# Minibinder swaps against a Bacillales tail terminator

The target is the tail terminator from Bacillales.

Target sequence: MSGKEFIAYLTSLNFNVFPDANHLPDVDESQLPALFVFNTGGYSSDPDLPIQYPSFQVVVKGKSHKLNPLEMEKTEALAKKLINSLDQKTNYRIGGNTIYYSRAQQSNPIPIGLDIHDRPTFSTNFNFKLQPNVRGAI

Starting binder: SEEEKAELLRRLLRGLRKAWPNLKRQAMRQAAELGGEEAVRQFFRQFGNIARLELAAFLRAVRR

Structure prediction before any mutation:
Amino acid sequence: MSGKEFIAYLTSLNFNVFPDANHLPDVDESQLPALFVFNTGGYSSDPDLPIQYPSFQVVVKGKSHKLNPLEMEKTEALAKKLINSLDQKTNYRIGGNTIYYSRAQQSNPIPIGLDIHDRPTFSTNFNFKLQPNVRGAI
Amino acid sequence: SEEEKAELLRRLLRGLRKAWPNLKRQAMRQAAELGGEEAVRQFFRQFGNIARLELAAFLRAVRR
């Protein structure tokens, strides 16, 4: 599963996902809150079956806490909503992949703190068990 | 402006110091599932991704 496929899926769930986390992924305040998707590897593929175990990090960044003190809580709630959307979800599709299950590595978002602009930042991490798309019915 | 840049750098480094132990705890929890080598790789990738986001914010602030 590619980062682009995962980004497209999260966008389909109405999350605001930054489309290219591999560049210098800073955004204007007006584009926040936003999700930033990073591929973090995962387990080795199954040696005998077309099964893969990718892992992703999704960083959740909110608007500056300086302007509205509730932004910390709102950003944490958004990160928790993301966890709840994917944790222990089974038998669904992302792009061309059949997802047997997805699991959050943690029940609550990891607090990173405030960035240099006083923006709340949380890390979430997900493990997948999936089969890549097999074109044709064989 | 050099004083402002120095303060921005201190804030960046302080934020990264806070991120390290939180991500390390997560990696230790995952070591039983992923194996120690892969848990270490994921830790550095996750920390590196946070650092890239903070660097982007820093560079944007400095260009002002």
């Amino acid at each position: 599963m590619s980062g682009k496929e995962f980004i497209a899926y999260l966008t389909s769930l109405n999350f605001n996902v930054f489309p290219d986390a591999n560049h210098l992924p800073d955004v204007d305040e007006s584009q926040l809150p936003a999700l930033f998707v990073f591929n973090t590897g995962g387990y080795s593929s199954d040696p005998d079956l077309p099964i893969q175990y990718p892992s992703f990090q999704v960083v959740v960044k909110g608007k500056s806490h300086k302007l509205n003190p509730l932004e910390m809580e709102k950003t944490e709630a958004l990160a928790k909503k993301l966890i709840n959307s994917l944790d222990q979800k089974t038998n669904y599709r992302i792009g061309g992949n059949t997802i047997y299950y997805s699991r959050a590595q943690q029940s609550n978002p990891i607090p990173i703190g405030l960035d240099i602009h006083d923006r709340p930042t949380f890390s979430t991490n997900f493990n997948f068990k999936l089969q890549p798309n097999v074109r044709g019915a064989i | 402006s050099e004083e402002e840049k120095a303060e921005l750098l201190r804030r960046l480094l302080r934020g990264l110091r806070k991120a390290w132990p939180n991500l390390k705890r997560q990696a230790m929890r995952q070591a039983a599932e992923l194996g120690g080598e892969e848990a270490v790789r994921q830790f550095f990738r996750q920390f590196g991704n946070i650092a890239r986001l903070e660097l982007a914010a820093f560079l944007r602030a400095v260009r002002r």

All structures here are computed rather than measured, so every effect on binding is a prediction.

## Contacts along both binder helices

The first mutant combines Q42T and A56K. In the starting binder, our initial reference, Gln42 hydrogen-bonds to target Ser55 and Gln105, and Ala56 rests against target Leu24. Carrying these swaps, the binder is predicted to attach less firmly. No reliable binding arrangement emerges; threonine may be too short, or lysine too bulky.

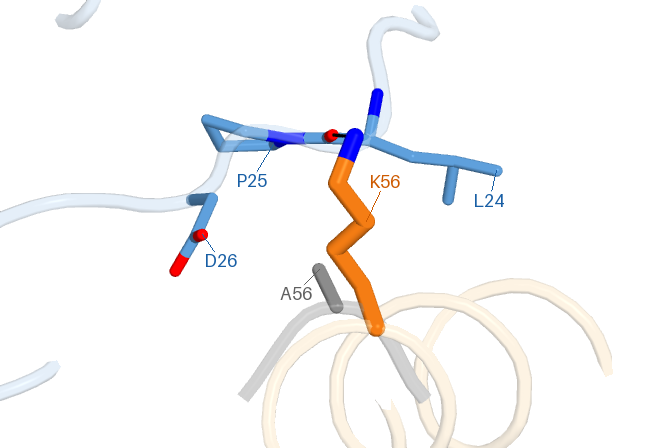
A56K near target Leu24, Pro25 and Asp26, with the old side chain gray, the new one orange and target residues blue. In every panel, a dashed line is a polar contact in that particular model; the text goes by what most predictions agree on, which may be fewer bonds.

E38L replaces a glutamate grazing target Thr40 and Gly42, and E54R one lying against target Asp115. Our calculations indicate that the pair disfavors complex formation. The binder's placement is uncertain, and the old contacts do not explain why removing a like-charge pairing brings no gain.

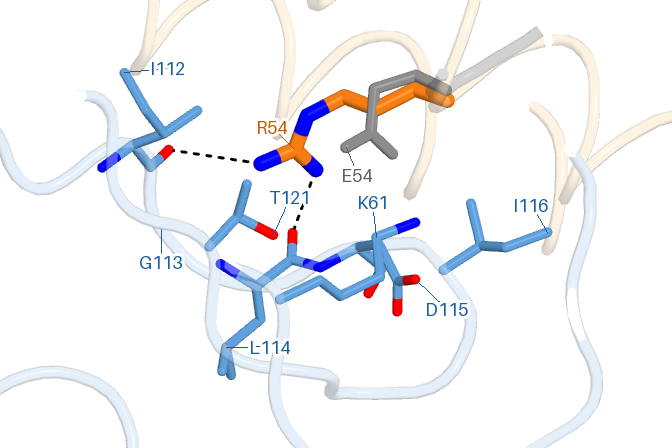
E54R near target Lys61 and Asp115.

A19I and L23Y enlarge residues that touch target Ile112, with binder Leu23 also meeting target Ile110. Relative to the reference, they are likely detrimental to binding. The complex is poorly defined, perhaps because this hydrophobic patch has little spare room.

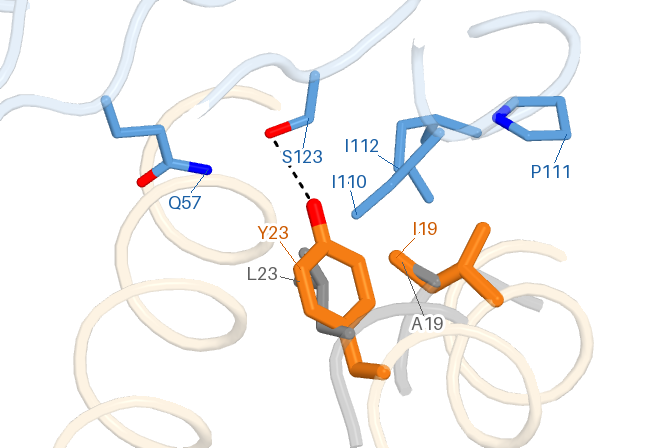
A19I and L23Y near target Ile110 and Ile112.

N49S shortens a residue that contacts target Phe38 and hydrogen-bonds to Gln57, while A57D replaces an alanine against target Ile116. The modeled interaction is weaker than the reference's. New contacts cannot be trusted, but serine may fall short of asparagine's partners.

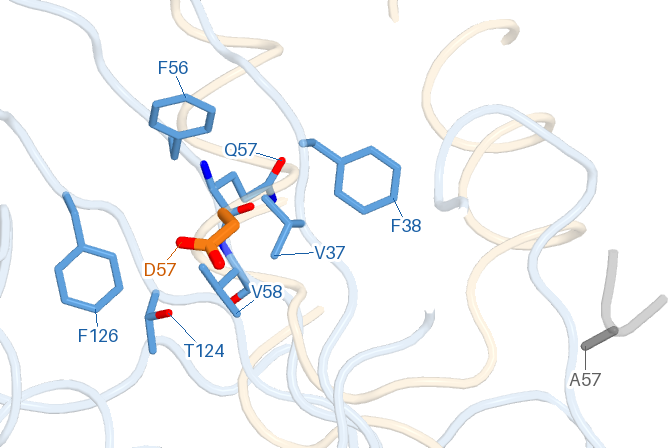
A57D overlaid on the reference's pose, with target Phe38, Phe56 and Gln57 drawn.

Q26Y changes a glutamine that hydrogen-bonds to target Gln105 and touches Ile110; F58I changes a residue skimming target Ile116. Should the binder carry both, its predicted affinity falls. It finds no convincing position, possibly because tyrosine cannot reproduce glutamine's bonding geometry.

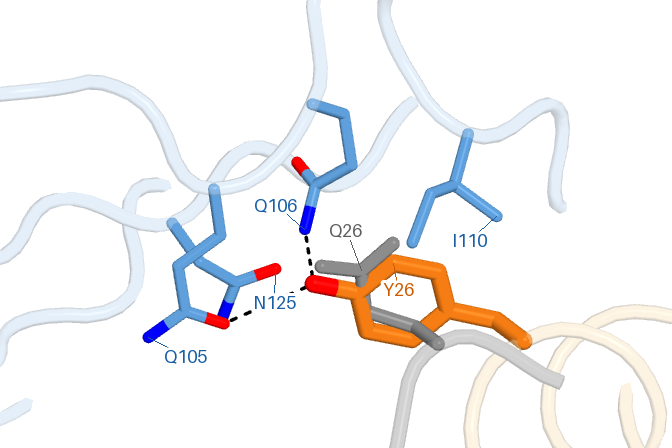
Q26Y near target Gln105, Gln106 and Ile110.

I50L reshapes the contact with target Val59 and Ile112, and R52K replaces an arginine bonded to target Asn22's backbone. This binder is expected to attach less firmly. Its placement is unresolved, though altered branching or shorter reach could matter.

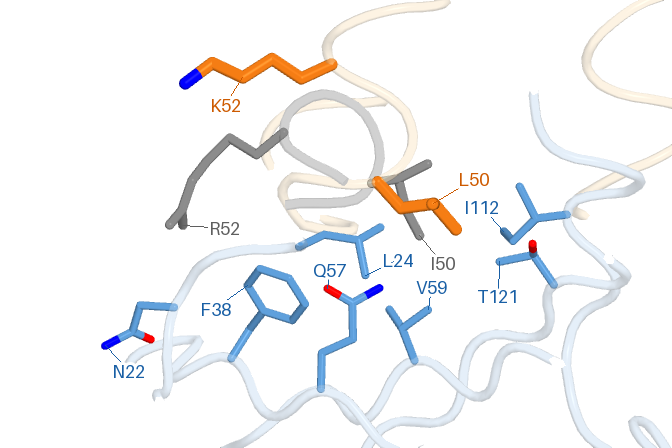
I50L and R52K near target Asn22, Val59 and Ile112.

Q46E alone charges a residue that leans on target Gln57 and bonds to it through its own backbone. Calculations indicate that the swap disfavors complex formation, leaving no dependable arrangement. Since size hardly changes, the added charge or lost amide donor is probably responsible.

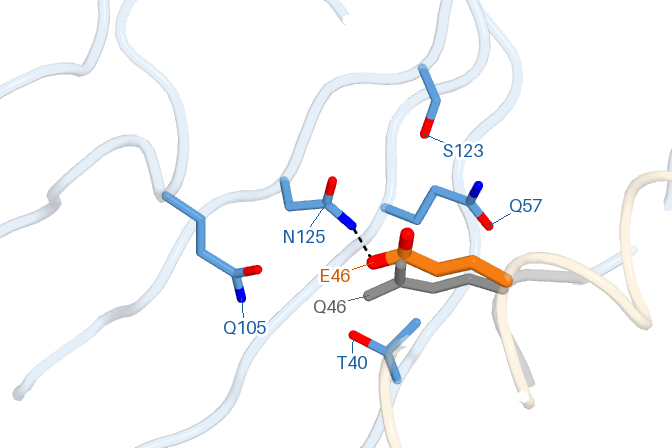
Q46E near target Gln57, Gln105 and Asn125.

Q30H replaces a glutamine bonded to target Gln105's backbone, and A57P the alanine against target Ile116. The pair is likely detrimental to binding. The resulting contacts are uncertain, but proline could distort the binder's second helix.

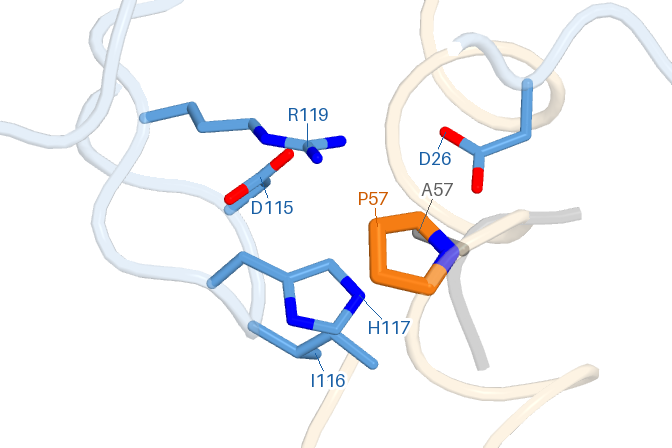
A57P overlaid on the reference's pose, near target Ile116 and Arg119.

L34V shortens a leucine resting on target Tyr43, while F44R changes a residue without a steady target partner. The computed interaction is weaker, so the starting binder remains the reference. No clear complex forms in the model; valine may miss the ring, or arginine may unsettle the binder's fold.

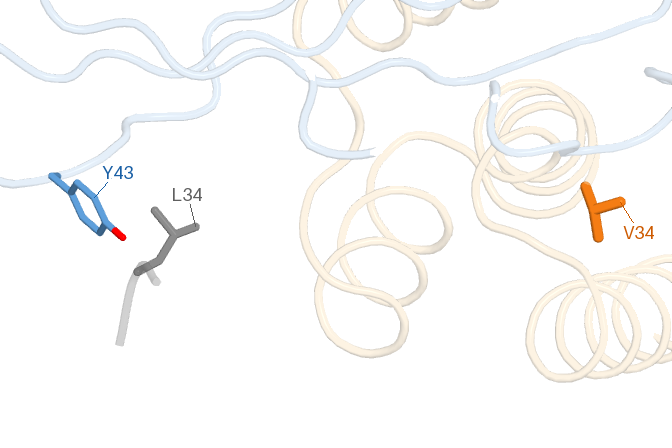
L34V overlaid on the reference's pose, near target Tyr43.

## The target's Ile116 and Gln105 loops

Next come R11K and L53I. Binder Arg11 touches target Ile116, bonds to its backbone and forms a salt bridge with Asp118; binder Leu53 contacts target Pro25, Phe36, Phe38 and Val59. With both swaps, predicted affinity rises, and this mutant becomes the reference. Lys11 retains all but the backbone bond, Ile53 meets target Leu24 and Phe38, and binder Leu8 reaches target Ile116. The helices may sit better, though neither swap can be credited alone.

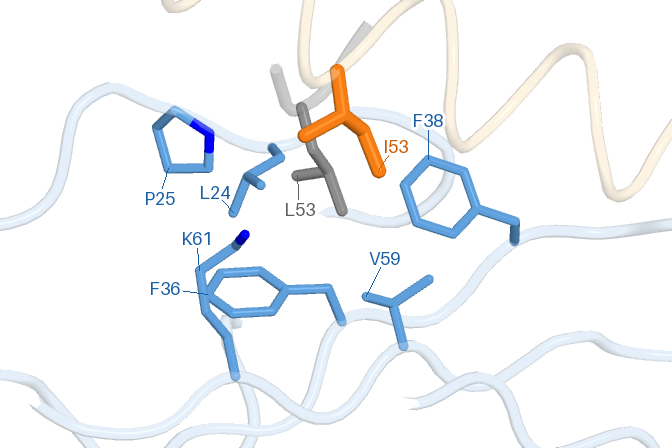
L53I near target Leu24, Phe36, Phe38 and Val59.

Q26H replaces a glutamine now touching target Gln105, Gln106 and Ile110 and bonded to Gln105's backbone. Its companion, V40E, alters a residue lacking lasting target contact. The binder is predicted to attach more firmly, and both swaps are kept. His26 has the same neighbors but bonds to target Gln105's side chain, while binder Arg14 pairs with target Asp118. A compact polar ring may suit this loop, although binder Glu40 could help indirectly.

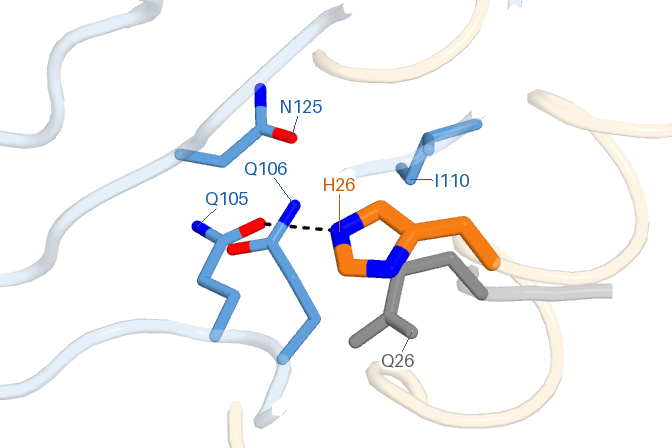
Q26H near target Gln105, Gln106 and Ile110.

## The target's sheet around Thr40

L12A trims a residue brushing target Ile116, and R45Q replaces an arginine that lies on target Thr40 and bonds to its backbone. Together they are likely detrimental to binding. Ala12 stays marginal, and Gln45 keeps the contact without the bond. The cause is unclear; losing leucine might loosen the binder's own packing.

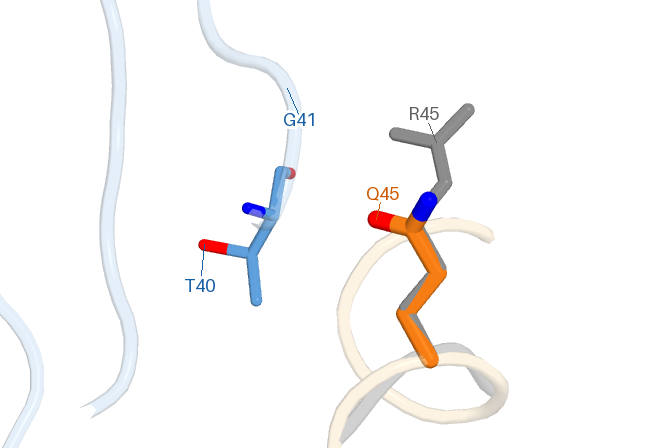
R45Q near target Thr40 and Gly41.

Q46S shrinks the residue against target Gln57, and R52Y replaces one now only grazing target Asn22 and Phe38. The modeled interaction is weaker than the reference's. Ser46 gains a hydrogen bond to target Asn125, and Tyr52 to target Ala21's backbone. These may not offset lost packing on target Gln57 and the loss of binder Arg14's salt bridge.

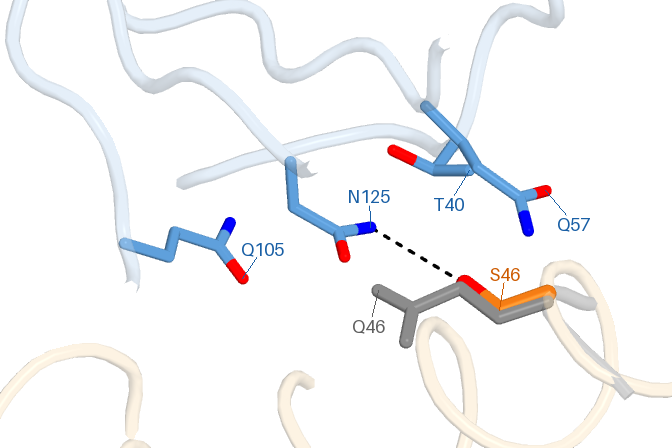
Q46S near target Gln57 and Asn125.

Q42N shortens the glutamine bonded to target Ser55 and Gln105, while R60L replaces an arginine against target Asp26. Should the binder carry both, predicted affinity falls sharply. Asn42 has no steady partner, Leu60 scarcely reaches the aspartate, and binder Arg14 and Lys18 lose contacts too. Long polar side chains seem important at one or both swapped sites.

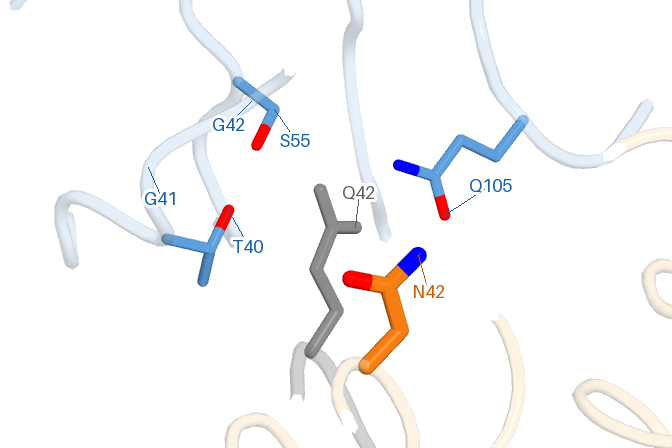
Q42N near target Thr40, Ser55 and Gln105.

## The target's Ile112–Arg119 hairpin and adjoining sheet

R45I replaces the arginine on target Thr40, and A57E the alanine on target Ile116. This binder is expected to attach more firmly and becomes the reference. Ile45 still rests on the threonine, so arginine's backbone bond appears dispensable. Glu57 keeps its packing and adds a salt bridge to target Arg119, a plausible source of the gain. The earlier aspartate may have lacked this reach, but it came with N49S.

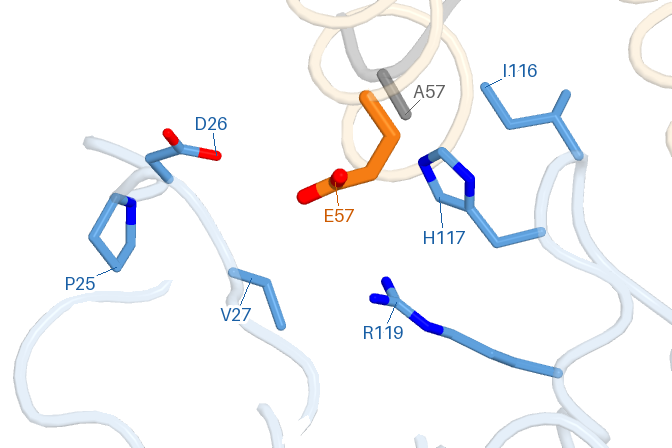
A57E near target Ile116 and Arg119.

G15T adds a side chain where glycine only skims target Ile112 and Leu114. Our calculations indicate that it favors complex formation, and it is carried forward. Thr15 hydrogen-bonds to target Leu114's backbone, probably anchoring the first helix, and binder Arg14 regains its salt bridge to target Asp118.

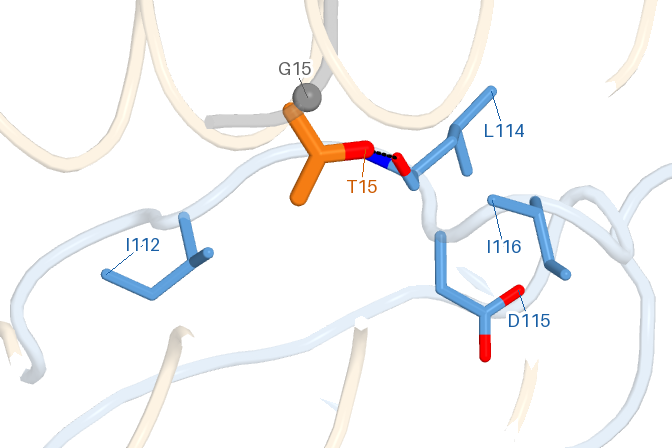
G15T near target Ile112 and Leu114.

A19V enlarges the alanine on target Ile112, while Q46H replaces the glutamine now engaging target Gln57 and Asn125. The pair is predicted to be highly detrimental to binding. Both positions keep their partners, but binder Lys18 and Leu23 lose target Ile112, and binder Arg14 loses its salt bridge. Added bulk may lever the first helix away.

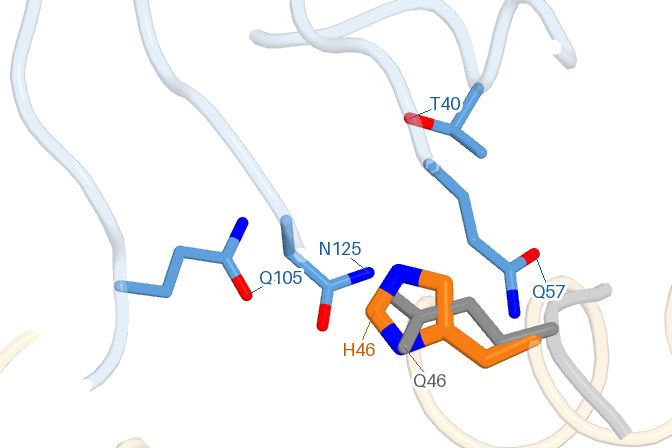
Q46H near target Thr40, Gln57 and Asn125.

N49S shortens the residue on target Phe38 and Gln57, and I50Y enlarges the one on target Val59 and Ile112. The computed interaction is far weaker than the reference's. No trustworthy arrangement results; serine may leave a gap, or tyrosine may crowd the sheet.

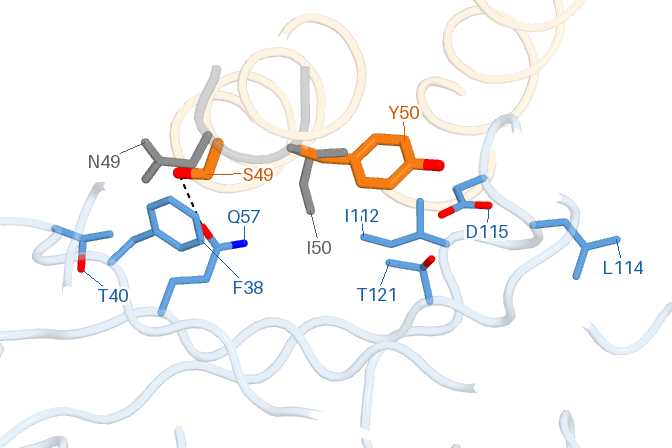
N49S and I50Y near target Phe38, Gln57 and Ile112.

## The whole interface

The best design carries R11K, G15T, Q26H, V40E, R45I, L53I and A57E, and is predicted to bind far better than the starting binder.

Final binder: SEEEKAELLRKLLRTLRKAWPNLKRHAMRQAAELGGEEAERQFFIQFGNIARIELAEFLRAVRR

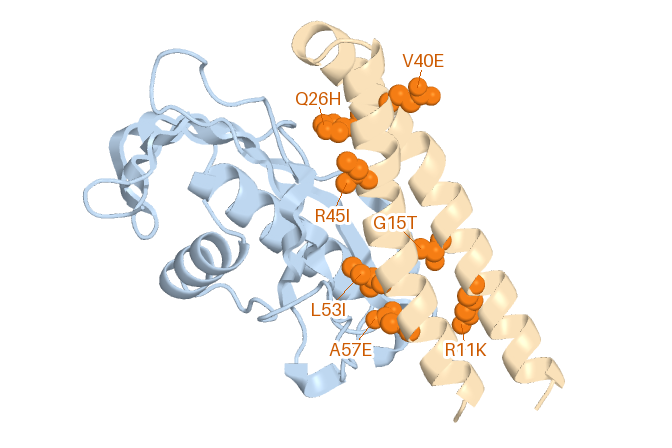
The final complex, with the target pale blue, the binder pale orange and changed side chains as orange spheres.

The predictions favor a closely fitted hydrophobic center: binder Ala19, Leu23 and Ile50 around target Ile112, binder Ile53 on target Phe36, Phe38 and Val59, and, farther out, binder Leu34 on target Tyr43.

They also favor polar groups of suitable reach. Single swaps support binder Thr15 at target Leu114's backbone and neutral Gln46 beside target Gln57. Paired swaps more tentatively support binder His26, Gln42 and Asn49. At the edges, complementary charges are preferred: binder Lys11 and Arg14 by target Asp118, binder Glu57 by target Lys61 and Arg119, and binder Arg60 by target Asp26.

The models argue against extra bulk at binder positions 19, 23 and 50, shorter side chains at 42, 46 and 49, negative charge at 46, and proline within the second helix, though most of these cautions rest on paired swaps.